The binder covers a patch of a cobalamin B12-binding domain protein where loops bearing leucine, isoleucine and phenylalanine side chains meet helices that carry a tryptophan and several charged residues. It lies against this surface with two helices and the loop between them.

Target sequence: MEKKIKVIMVKLGLDIHWRGALVVSKMLRDRGMEVVYLGNLFPEQIVQAAVQEGADVVGLSTLGGNHLTLGPKVVELLRAKGMEEVLVIMGGVIPEEDVPALKEAGIAEVFGPETPIDAIESFIRSRFPDRD

Starting minibinder: SSEDEEFVKQQIKNLKQIKDNEDRKIAAELIDQFIKDKPELELSEKEFEEFVKELREVKEELLRLLEEAKKAENQ

In silico complex, binder last:
């Protein structure tokens, strides 16, 4: 239980409201995770960063409009790299009717903008019980 | 602000480094949407206009690379 959970946080694609992802990144870091915020990236770039950082978690932040196209592609590319164990989560303003398709594509959980950080932390830690 | 200035510089760099052709197509669409939405950035009017100009130049390059990929595919 000594290695911290390593999270990369990104804004998915070219998204105009990036400050929320920074806030979540700081809050998870304060909760003892190793968090790297990488700004706005596209799926191939996200997966390359996940490989380079040895990420346990990829957090995708979006205000909608591109989540059904770009989100599943991140999961697909991680699988193609043999990184199926990486936890992919998504947050932001995402229509509830889109959540089932995202989960079917392998997004482990979708968090709304009002989700307390405790819920996000608890979800991540439930998937990494042997981590600090 | 210096944070918004760094954001815009980083976005131009990241957009130029896209290699996946489907992502290039999506990026071109998102550049159009970004320009239409006129996002809230703490930039001067001049700095914002320069960023929009750079985005348009990147979009033109993305479309050029897509055209090159279509020619290579047909050979």
């Amino acid at each position: 239980m000594e290695k911290k959970i390593k999270v990369i946080m990104v804004k998915l694609g070219l998204d105009i409201h990036w400050r929320g992802a920074l806030v979540v990144s700081k809050m998870l870091r304060d909760r003892g995770m190793e968090v790297v915020y990488l700004g706005n990236l596209f799926p191939e770039q996200i997966v390359q960063a996940a490989v380079q950082e040895g990420a346990d978690v990829v957090g995708l932040s979006t205000l909608g409009g591109n989540h059904l196209t770009l989100g599943p592609k991140v999961v697909e590319l991680l699988r193609a790299k043999g990184m199926e164990e990486v936890l992919v989560i998504m947050g932001g303003v995402i229509p509830e009717e889109d959540v089932p398709a995202l989960k079917e594509a392998g997004i482990a959980e979708v968090f709304g903008p009002e989700t307390p950080i405790d819920a996000i932390e608890s979800f991540i830690r439930s998937r990494f019980p042997d981590r600090d | 602000s210096s944070e918004d200035e760094e954001f815009v510089k980083q976005q131009i760099k990241n957009l130029k480094q896209i290699k996946d052709n489907e992502d290039r197509k999506i990026a071109a669409e998102l550049i159009d949407q970004f320009i239409k939405d006129k996002p809230e950035l703490e930039l001067s009017e001049k700095e914002f206009e320069e960023f929009v100009k750079e985005l348009r130049e990147v979009k033109e390059e993305l479309l050029r690379l897509l055209e090159e990929a279509k020619k290579a595919e047909n050979q």

All structures and binding effects here are model predictions, so experiments might show something different. Each round makes one mutation in the current lead, the best design so far, which at first is the starting minibinder.

## Round 1: P39F

What happens when P39F puts phenylalanine in place of a proline in the binder's second helix?

Prediction: Binding is expected to weaken, so proline stays. Pro39 rests against the target's Ile16, whereas the variant cannot be placed reliably on the target. The larger ring may not fit, but the uncertain structure leaves the cause open.

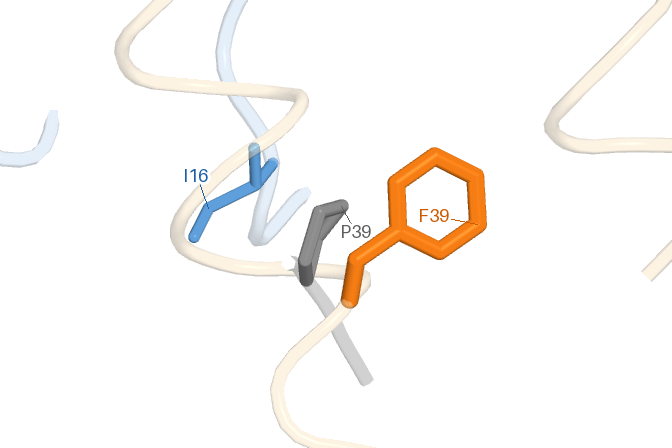
P39F near target Ile16, with the variant laid onto the earlier pose, the old side chain gray, the new one orange and the target residue blue. These views use one predicted model apiece and draw its polar contacts as dashes; a bond that most other predictions lack is treated as absent in the text.

## Round 2: L30W

How does the binder fare with L30W, leucine to tryptophan in the middle of helix 2?

Prediction: It is less likely to bind, by the model, and the mutation is dropped. Leu30 nestles against the target's Leu14 and Phe42. With tryptophan no dependable binding arrangement emerges, perhaps because its rigid double ring is too bulky for that space.

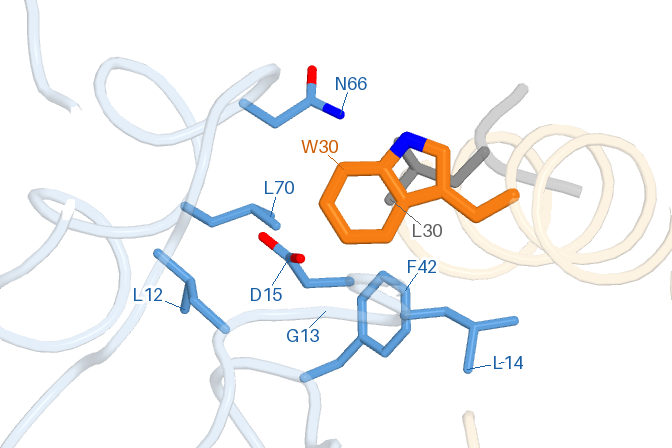
L30W among target residues including Leu14, Phe42 and Asn66.

## Round 3: D4S

What follows from D4S, aspartate to serine near the start of helix 1?

Prediction: Predicted affinity is about the same, and aspartate stays. Asp4 forms a salt bridge with the target's Arg19, while serine only grazes the neighboring Trp18. The binder's Leu41 also gains contact with that tryptophan, which may offset the lost charge pair.

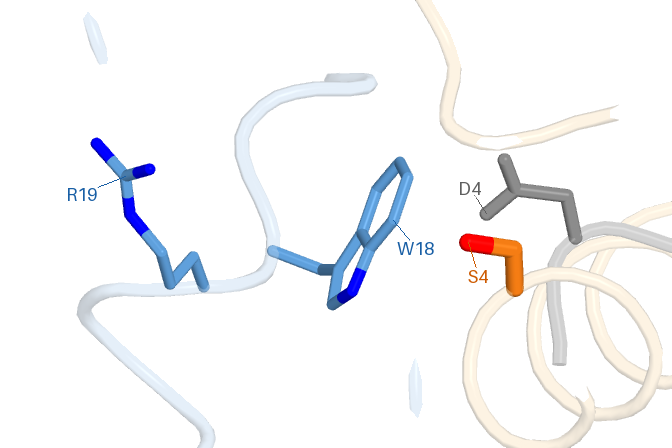
D4S beside target Trp18 and Arg19.

## Round 4: L30M

What does L30M, leucine to methionine in helix 2, do?

Prediction: It is predicted to strengthen binding, and this variant becomes the current lead. Met30 keeps leucine's contacts with target Leu14 and Phe42 and also reaches Gly13 and Asn66. Elsewhere, binder Asp23 gains a hydrogen bond to the backbone of target Glu44. A slender, flexible side chain plausibly follows this surface more easily than leucine or tryptophan.

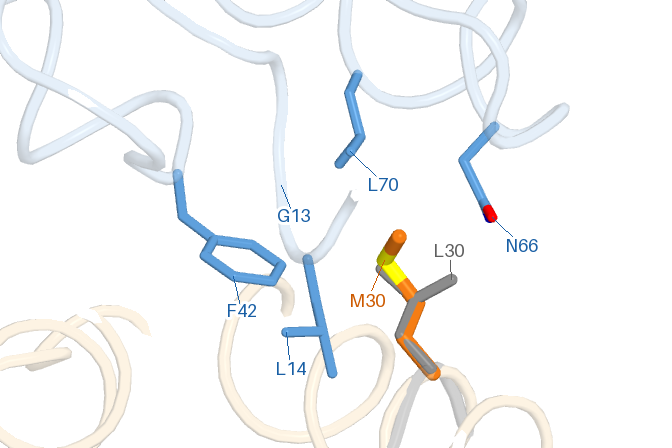
L30M with target Gly13, Leu14, Phe42, Asn66 and Leu70.

## Round 5: D23F

How does D23F, aspartate to phenylalanine early in helix 2, compare?

Prediction: It scores far below the current lead and is set aside. Asp23 touches the target's Phe42 and Pro43, hydrogen-bonds to the Glu44 backbone and pairs with Lys73. Phenylalanine's side chain can make neither polar interaction, a likely reason the model finds no convincing placement for the variant.

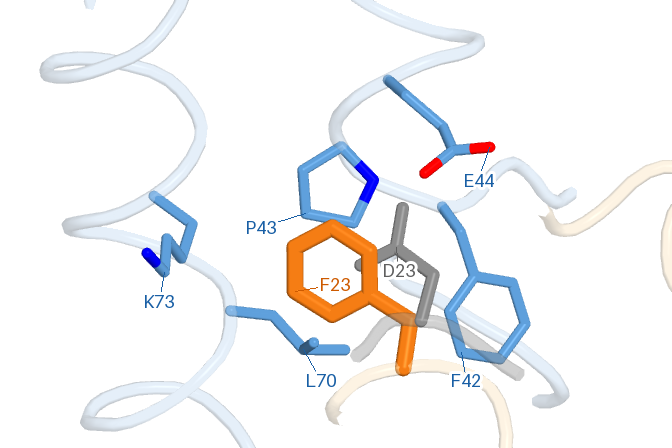
D23F near target Phe42, Pro43, Glu44 and Lys73.

## Round 6: I18L

What is the effect of I18L, isoleucine to leucine in the loop between the binder's first two helices?

Prediction: Predicted affinity is lower, so isoleucine remains. Both isomers lie against target Phe42, but the variant loses binder Glu3's contact with target Trp18 and binder Asp23's hydrogen bond to target Glu44. Moving the side chain's branch point may shift how the whole binder sits.

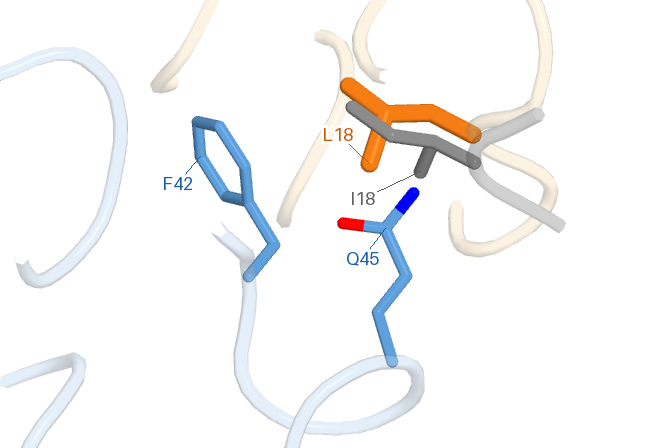
I18L beside target Phe42 and Gln45.

## Round 7: D23H

What happens when D23H replaces that early helix 2 aspartate with histidine?

Prediction: The binder is far less likely to bind, by the model, and Asp23 is kept. No trustworthy complex emerges. Histidine can form hydrogen bonds, but it is larger and has no negative charge for target Lys73, which suggests that polarity alone is insufficient here.

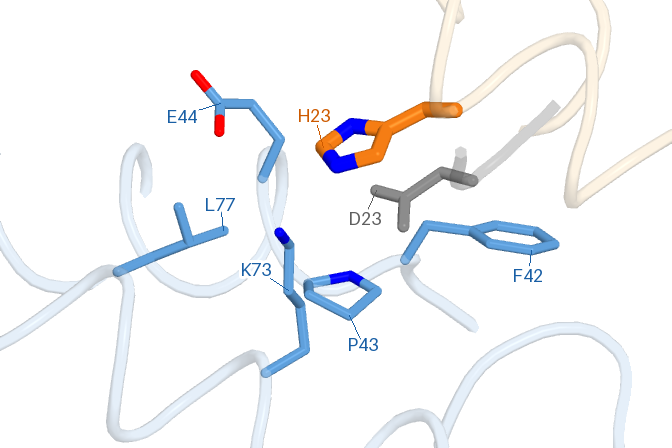
D23H near target Phe42, Glu44 and Lys73.

## Round 8: K38M

How does K38M, lysine to methionine late in helix 2, fare?

Prediction: It is predicted to boost binding greatly and joins L30M in the current lead. Neither side chain is in stable contact with the target, but others rearrange. Binder Leu15, Phe34 and Asp37 gain contacts with target Leu14, Asp15 and Ile16, respectively, while binder Met30 and Pro39 lose theirs with target Gly13 and Ile16. The benefit therefore seems indirect, perhaps from a change in how the helices settle, and the contacts do not explain its size.

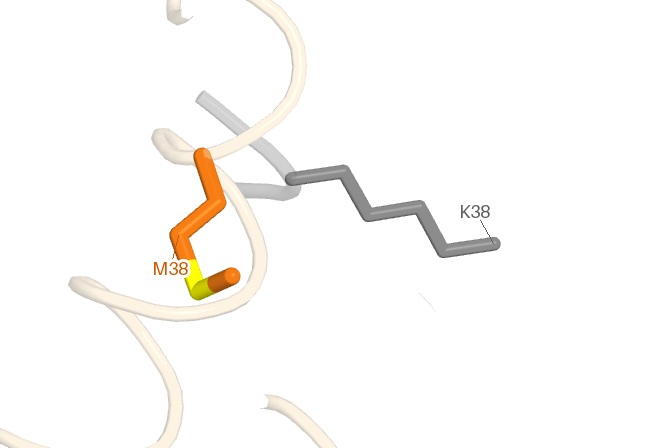
K38M, with the old binder laid onto the new pose and no target residue close enough to be drawn.

## Round 9: K25E

Does K25E, a charge reversal from lysine to glutamate in helix 2, make a difference?

Prediction: It scores about level with the current lead and is not carried forward. Neither residue steadily touches the target, so the charge at this position probably matters little to the interface.

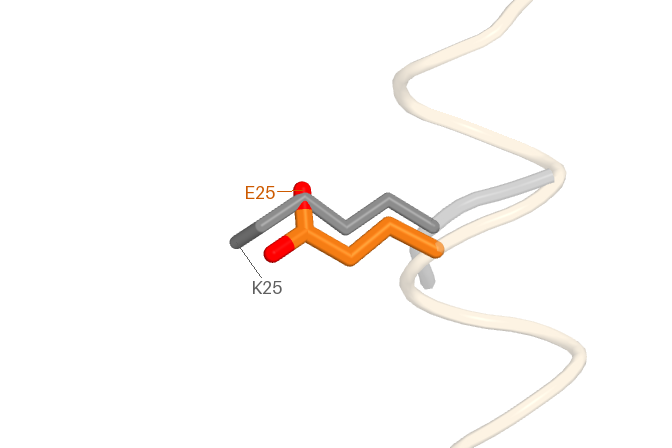
K25E, with no target residue near enough to appear.

## Round 10: F7L

What comes of F7L, phenylalanine to leucine in helix 1?

Prediction: Modelled binding hardly changes, and phenylalanine stays. Phe7 lies against target Ile16 and Trp18, whereas leucine reaches only Trp18. Binder Glu3 and Asp4 lose their contacts with that tryptophan, but binder Leu41 gains one, and binder Asn14 adds a hydrogen bond to the backbone of target Leu38. The gains and losses may cancel.

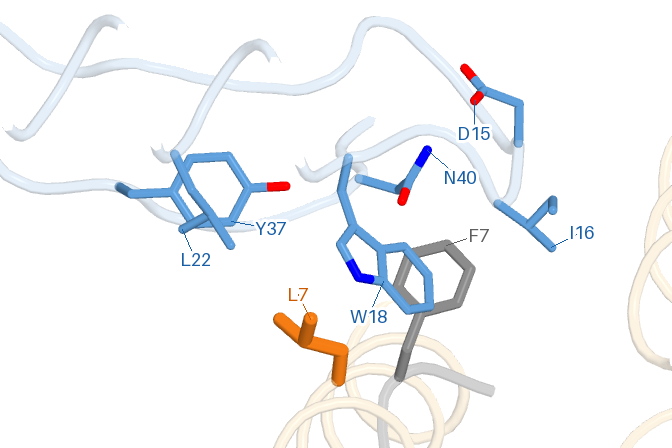
F7L among target residues including Ile16, Trp18 and Asn40.

## Round 11: M30N

How does M30N, methionine to asparagine in mid-helix 2, compare?

Prediction: Predicted affinity is roughly unchanged, so Met30 remains. Asparagine gives up the contact with target Phe42 but still touches Leu14 and now hydrogen-bonds to Asn66. Binder Asp20 gains a backbone hydrogen bond to target Glu44, though their negative charges also draw close. A polar bond apparently can substitute for some nonpolar packing here.

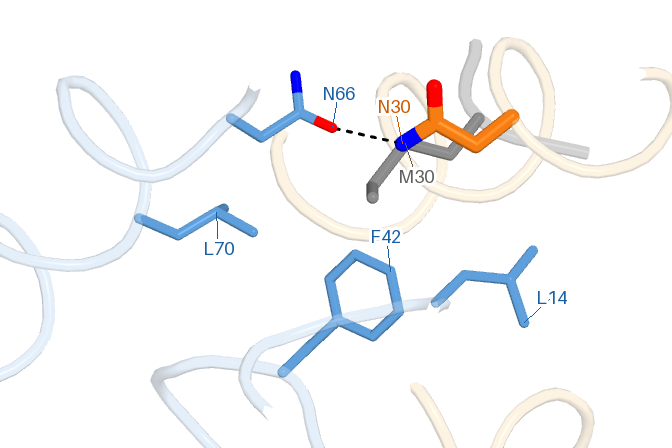
M30N with target Leu14, Phe42, Asn66 and Leu70.

## Round 12: E22R

Does E22R, a charge reversal from glutamate to arginine early in helix 2, make a difference?

Prediction: It is predicted to diminish binding and is dropped. Glu22 makes a salt bridge with target Lys73. Arginine still touches that lysine but sets one positive charge beside another, probably turning attraction into repulsion. Unlike binder position 25, this one faces a charged partner.

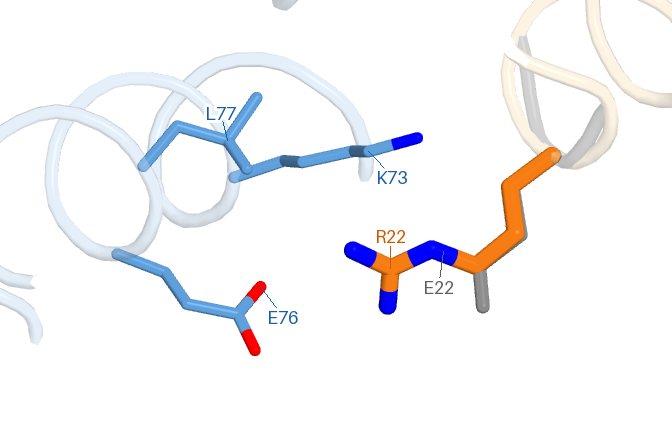
E22R near target Lys73, Glu76 and Leu77.

## Round 13: D37I

What does D37I, aspartate to isoleucine late in helix 2, do?

Prediction: The variant scores below the current lead, which keeps Asp37. Both residues touch target Ile16, so the more hydrophobic side chain finds no new partner. Meanwhile binder Glu40 loses its hydrogen bond to target His17, which may account for the decline.

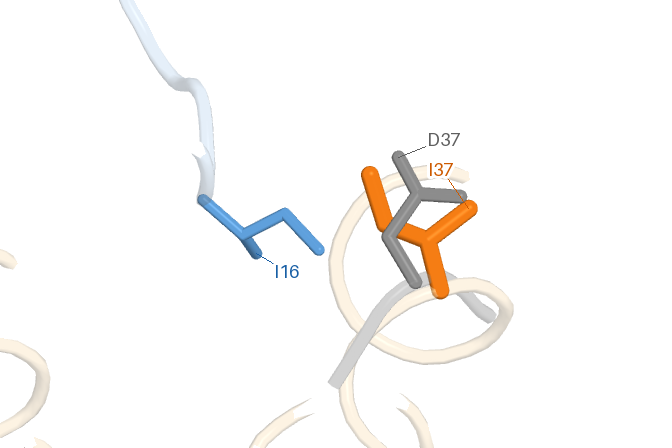
D37I beside target Ile16.

## Round 14: E3D

What happens when E3D shortens a glutamate to aspartate near the start of helix 1?

Prediction: The binder is about as likely to bind, by the model, and Glu3 stays. Aspartate keeps the contact with target Trp18 but loses the salt bridge to Arg19. As with D4S, giving up one charge pair at this end seems to cost little.

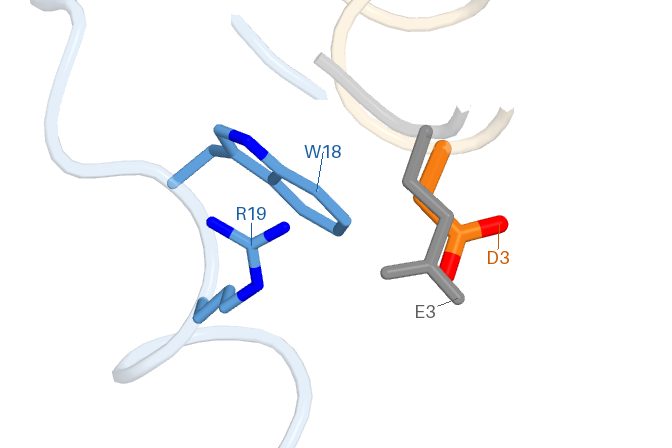
E3D beside target Trp18 and Arg19.

## Round 15: L15A

What follows from L15A, leucine to alanine in helix 1?

Prediction: The mutation is predicted to weaken binding, so leucine is retained. Binder Leu15 leans on target Leu14, while alanine has no lasting contact with the target. Its methyl group is presumably too short to help bury that hydrophobic side chain.

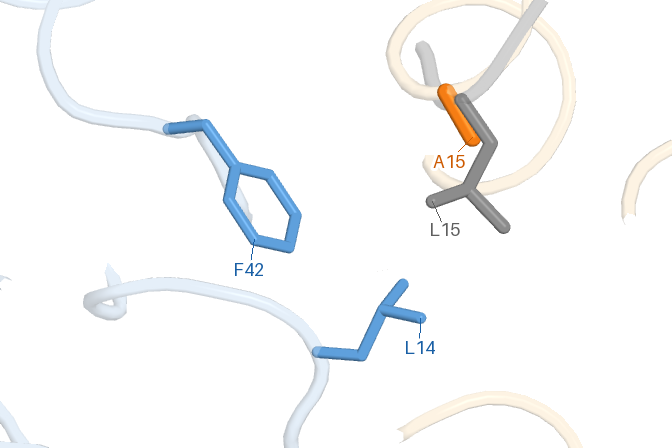
L15A near target Leu14 and Phe42.

## Round 16: D23M

How does the binder fare with D23M, aspartate to methionine in helix 2?

Prediction: Predicted affinity is far lower, and Asp23 stays. Methionine touches target Pro43, Leu70 and Lys73 but forfeits the Lys73 salt bridge, the Glu44 backbone hydrogen bond and the Phe42 contact. Binder Asn14, Asp20 and Ile26 also lose packing against target Leu41, Glu44 and Phe42, respectively. Together with D23F and D23H, this points to a need for a small, acidic side chain.

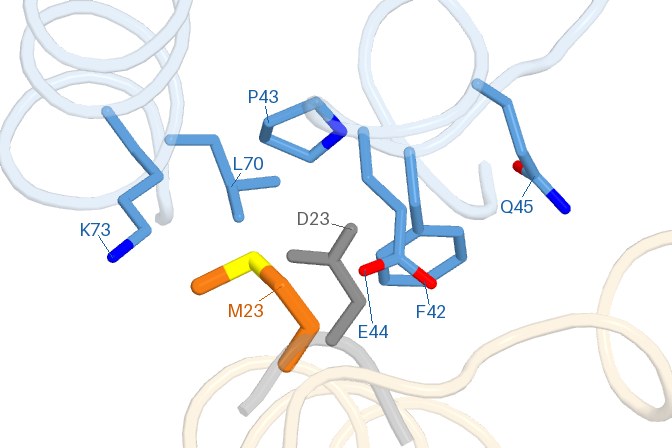
D23M among target Phe42, Pro43, Glu44, Leu70 and Lys73.

## Round 17: N14W

What is the effect of N14W, asparagine to tryptophan in helix 1?

Prediction: By the model, this variant is less likely to bind, and it is set aside. Tryptophan preserves the contact with target Leu41 and the hydrogen bond from the binder's backbone to target Gln45. It loses asparagine's hydrogen bond to the backbone of target Asn40, and the added bulk apparently does not compensate.

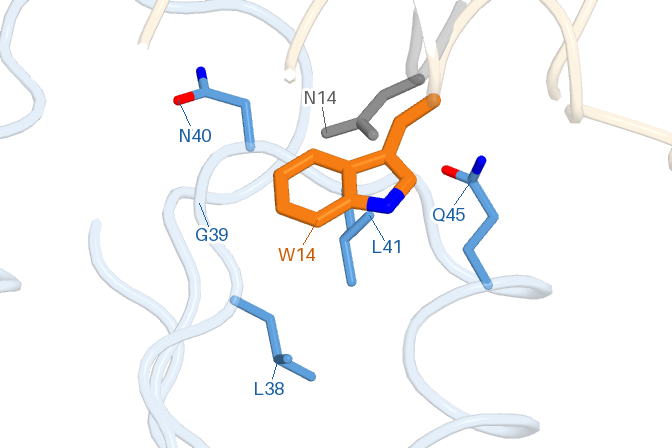
N14W near target Asn40, Leu41 and Gln45.

## Round 18: Q11A

What follows from Q11A, glutamine to alanine in helix 1?

Prediction: Predicted affinity is higher, and the mutation enters the current lead. Gln11 presses against target Asn40, whereas alanine only brushes target Leu14 and Asn40. The contacts alone do not explain the gain. Alanine favors helices and may also spare the cost of confining a long polar side chain.

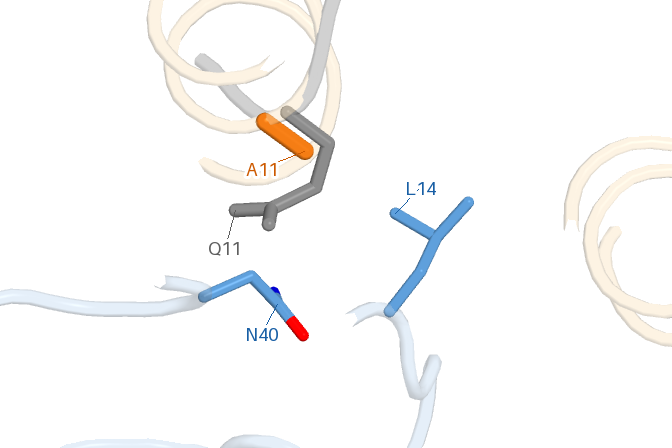
Q11A beside target Leu14 and Asn40.

## What this target wants

The best design overall carries Q11A+L30M+K38M. It scores far above the starting minibinder, and the model is confident in its interface.

Final sequence: SSEDEEFVKQAIKNLKQIKDNEDRKIAAEMIDQFIKDMPELELSEKEFEEFVKELREVKEELLRLLEEAKKAENQ

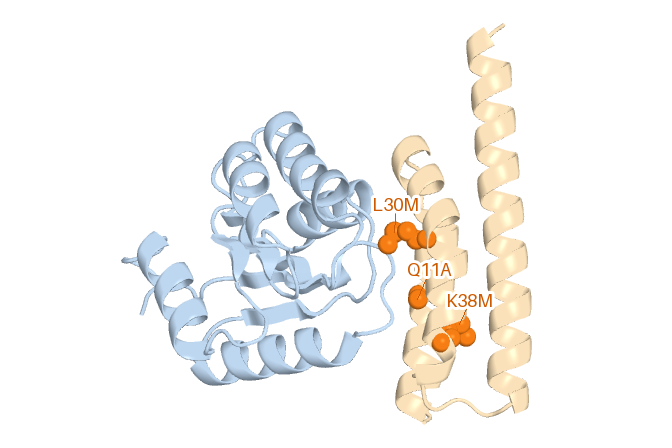
The whole final complex, with the target pale blue, the binder pale orange and the side chains of Q11A+L30M+K38M as orange spheres.

The predictions favor a binder that covers the target's Leu14, Ile16 and Phe42 with well-fitted hydrophobic side chains, here the binder's Phe7, Leu15, Ile18, Ile26, Ala27, Met30 and Phe34. At binder position 30, methionine and asparagine, which both reach target Asn66, serve about equally. Alanine is favored over glutamine at position 11, and methionine over lysine at position 38, away from direct contact.

Around this center, the model favors specific polar partners. Binder Asp23, linked to target Lys73 and the Glu44 backbone, is the most costly to replace of the residues tried. Binder Glu22, Asn14 and Asp37 are also worth keeping, while positions 3, 4, 7 and 25 tolerate the single mutations tested.

The predictions argue against large aromatic rings at binder positions 14, 23, 30 and 39, a positive charge facing target Lys73, trimming binder Leu15 to alanine, and even the seemingly mild exchange of binder Ile18 for leucine.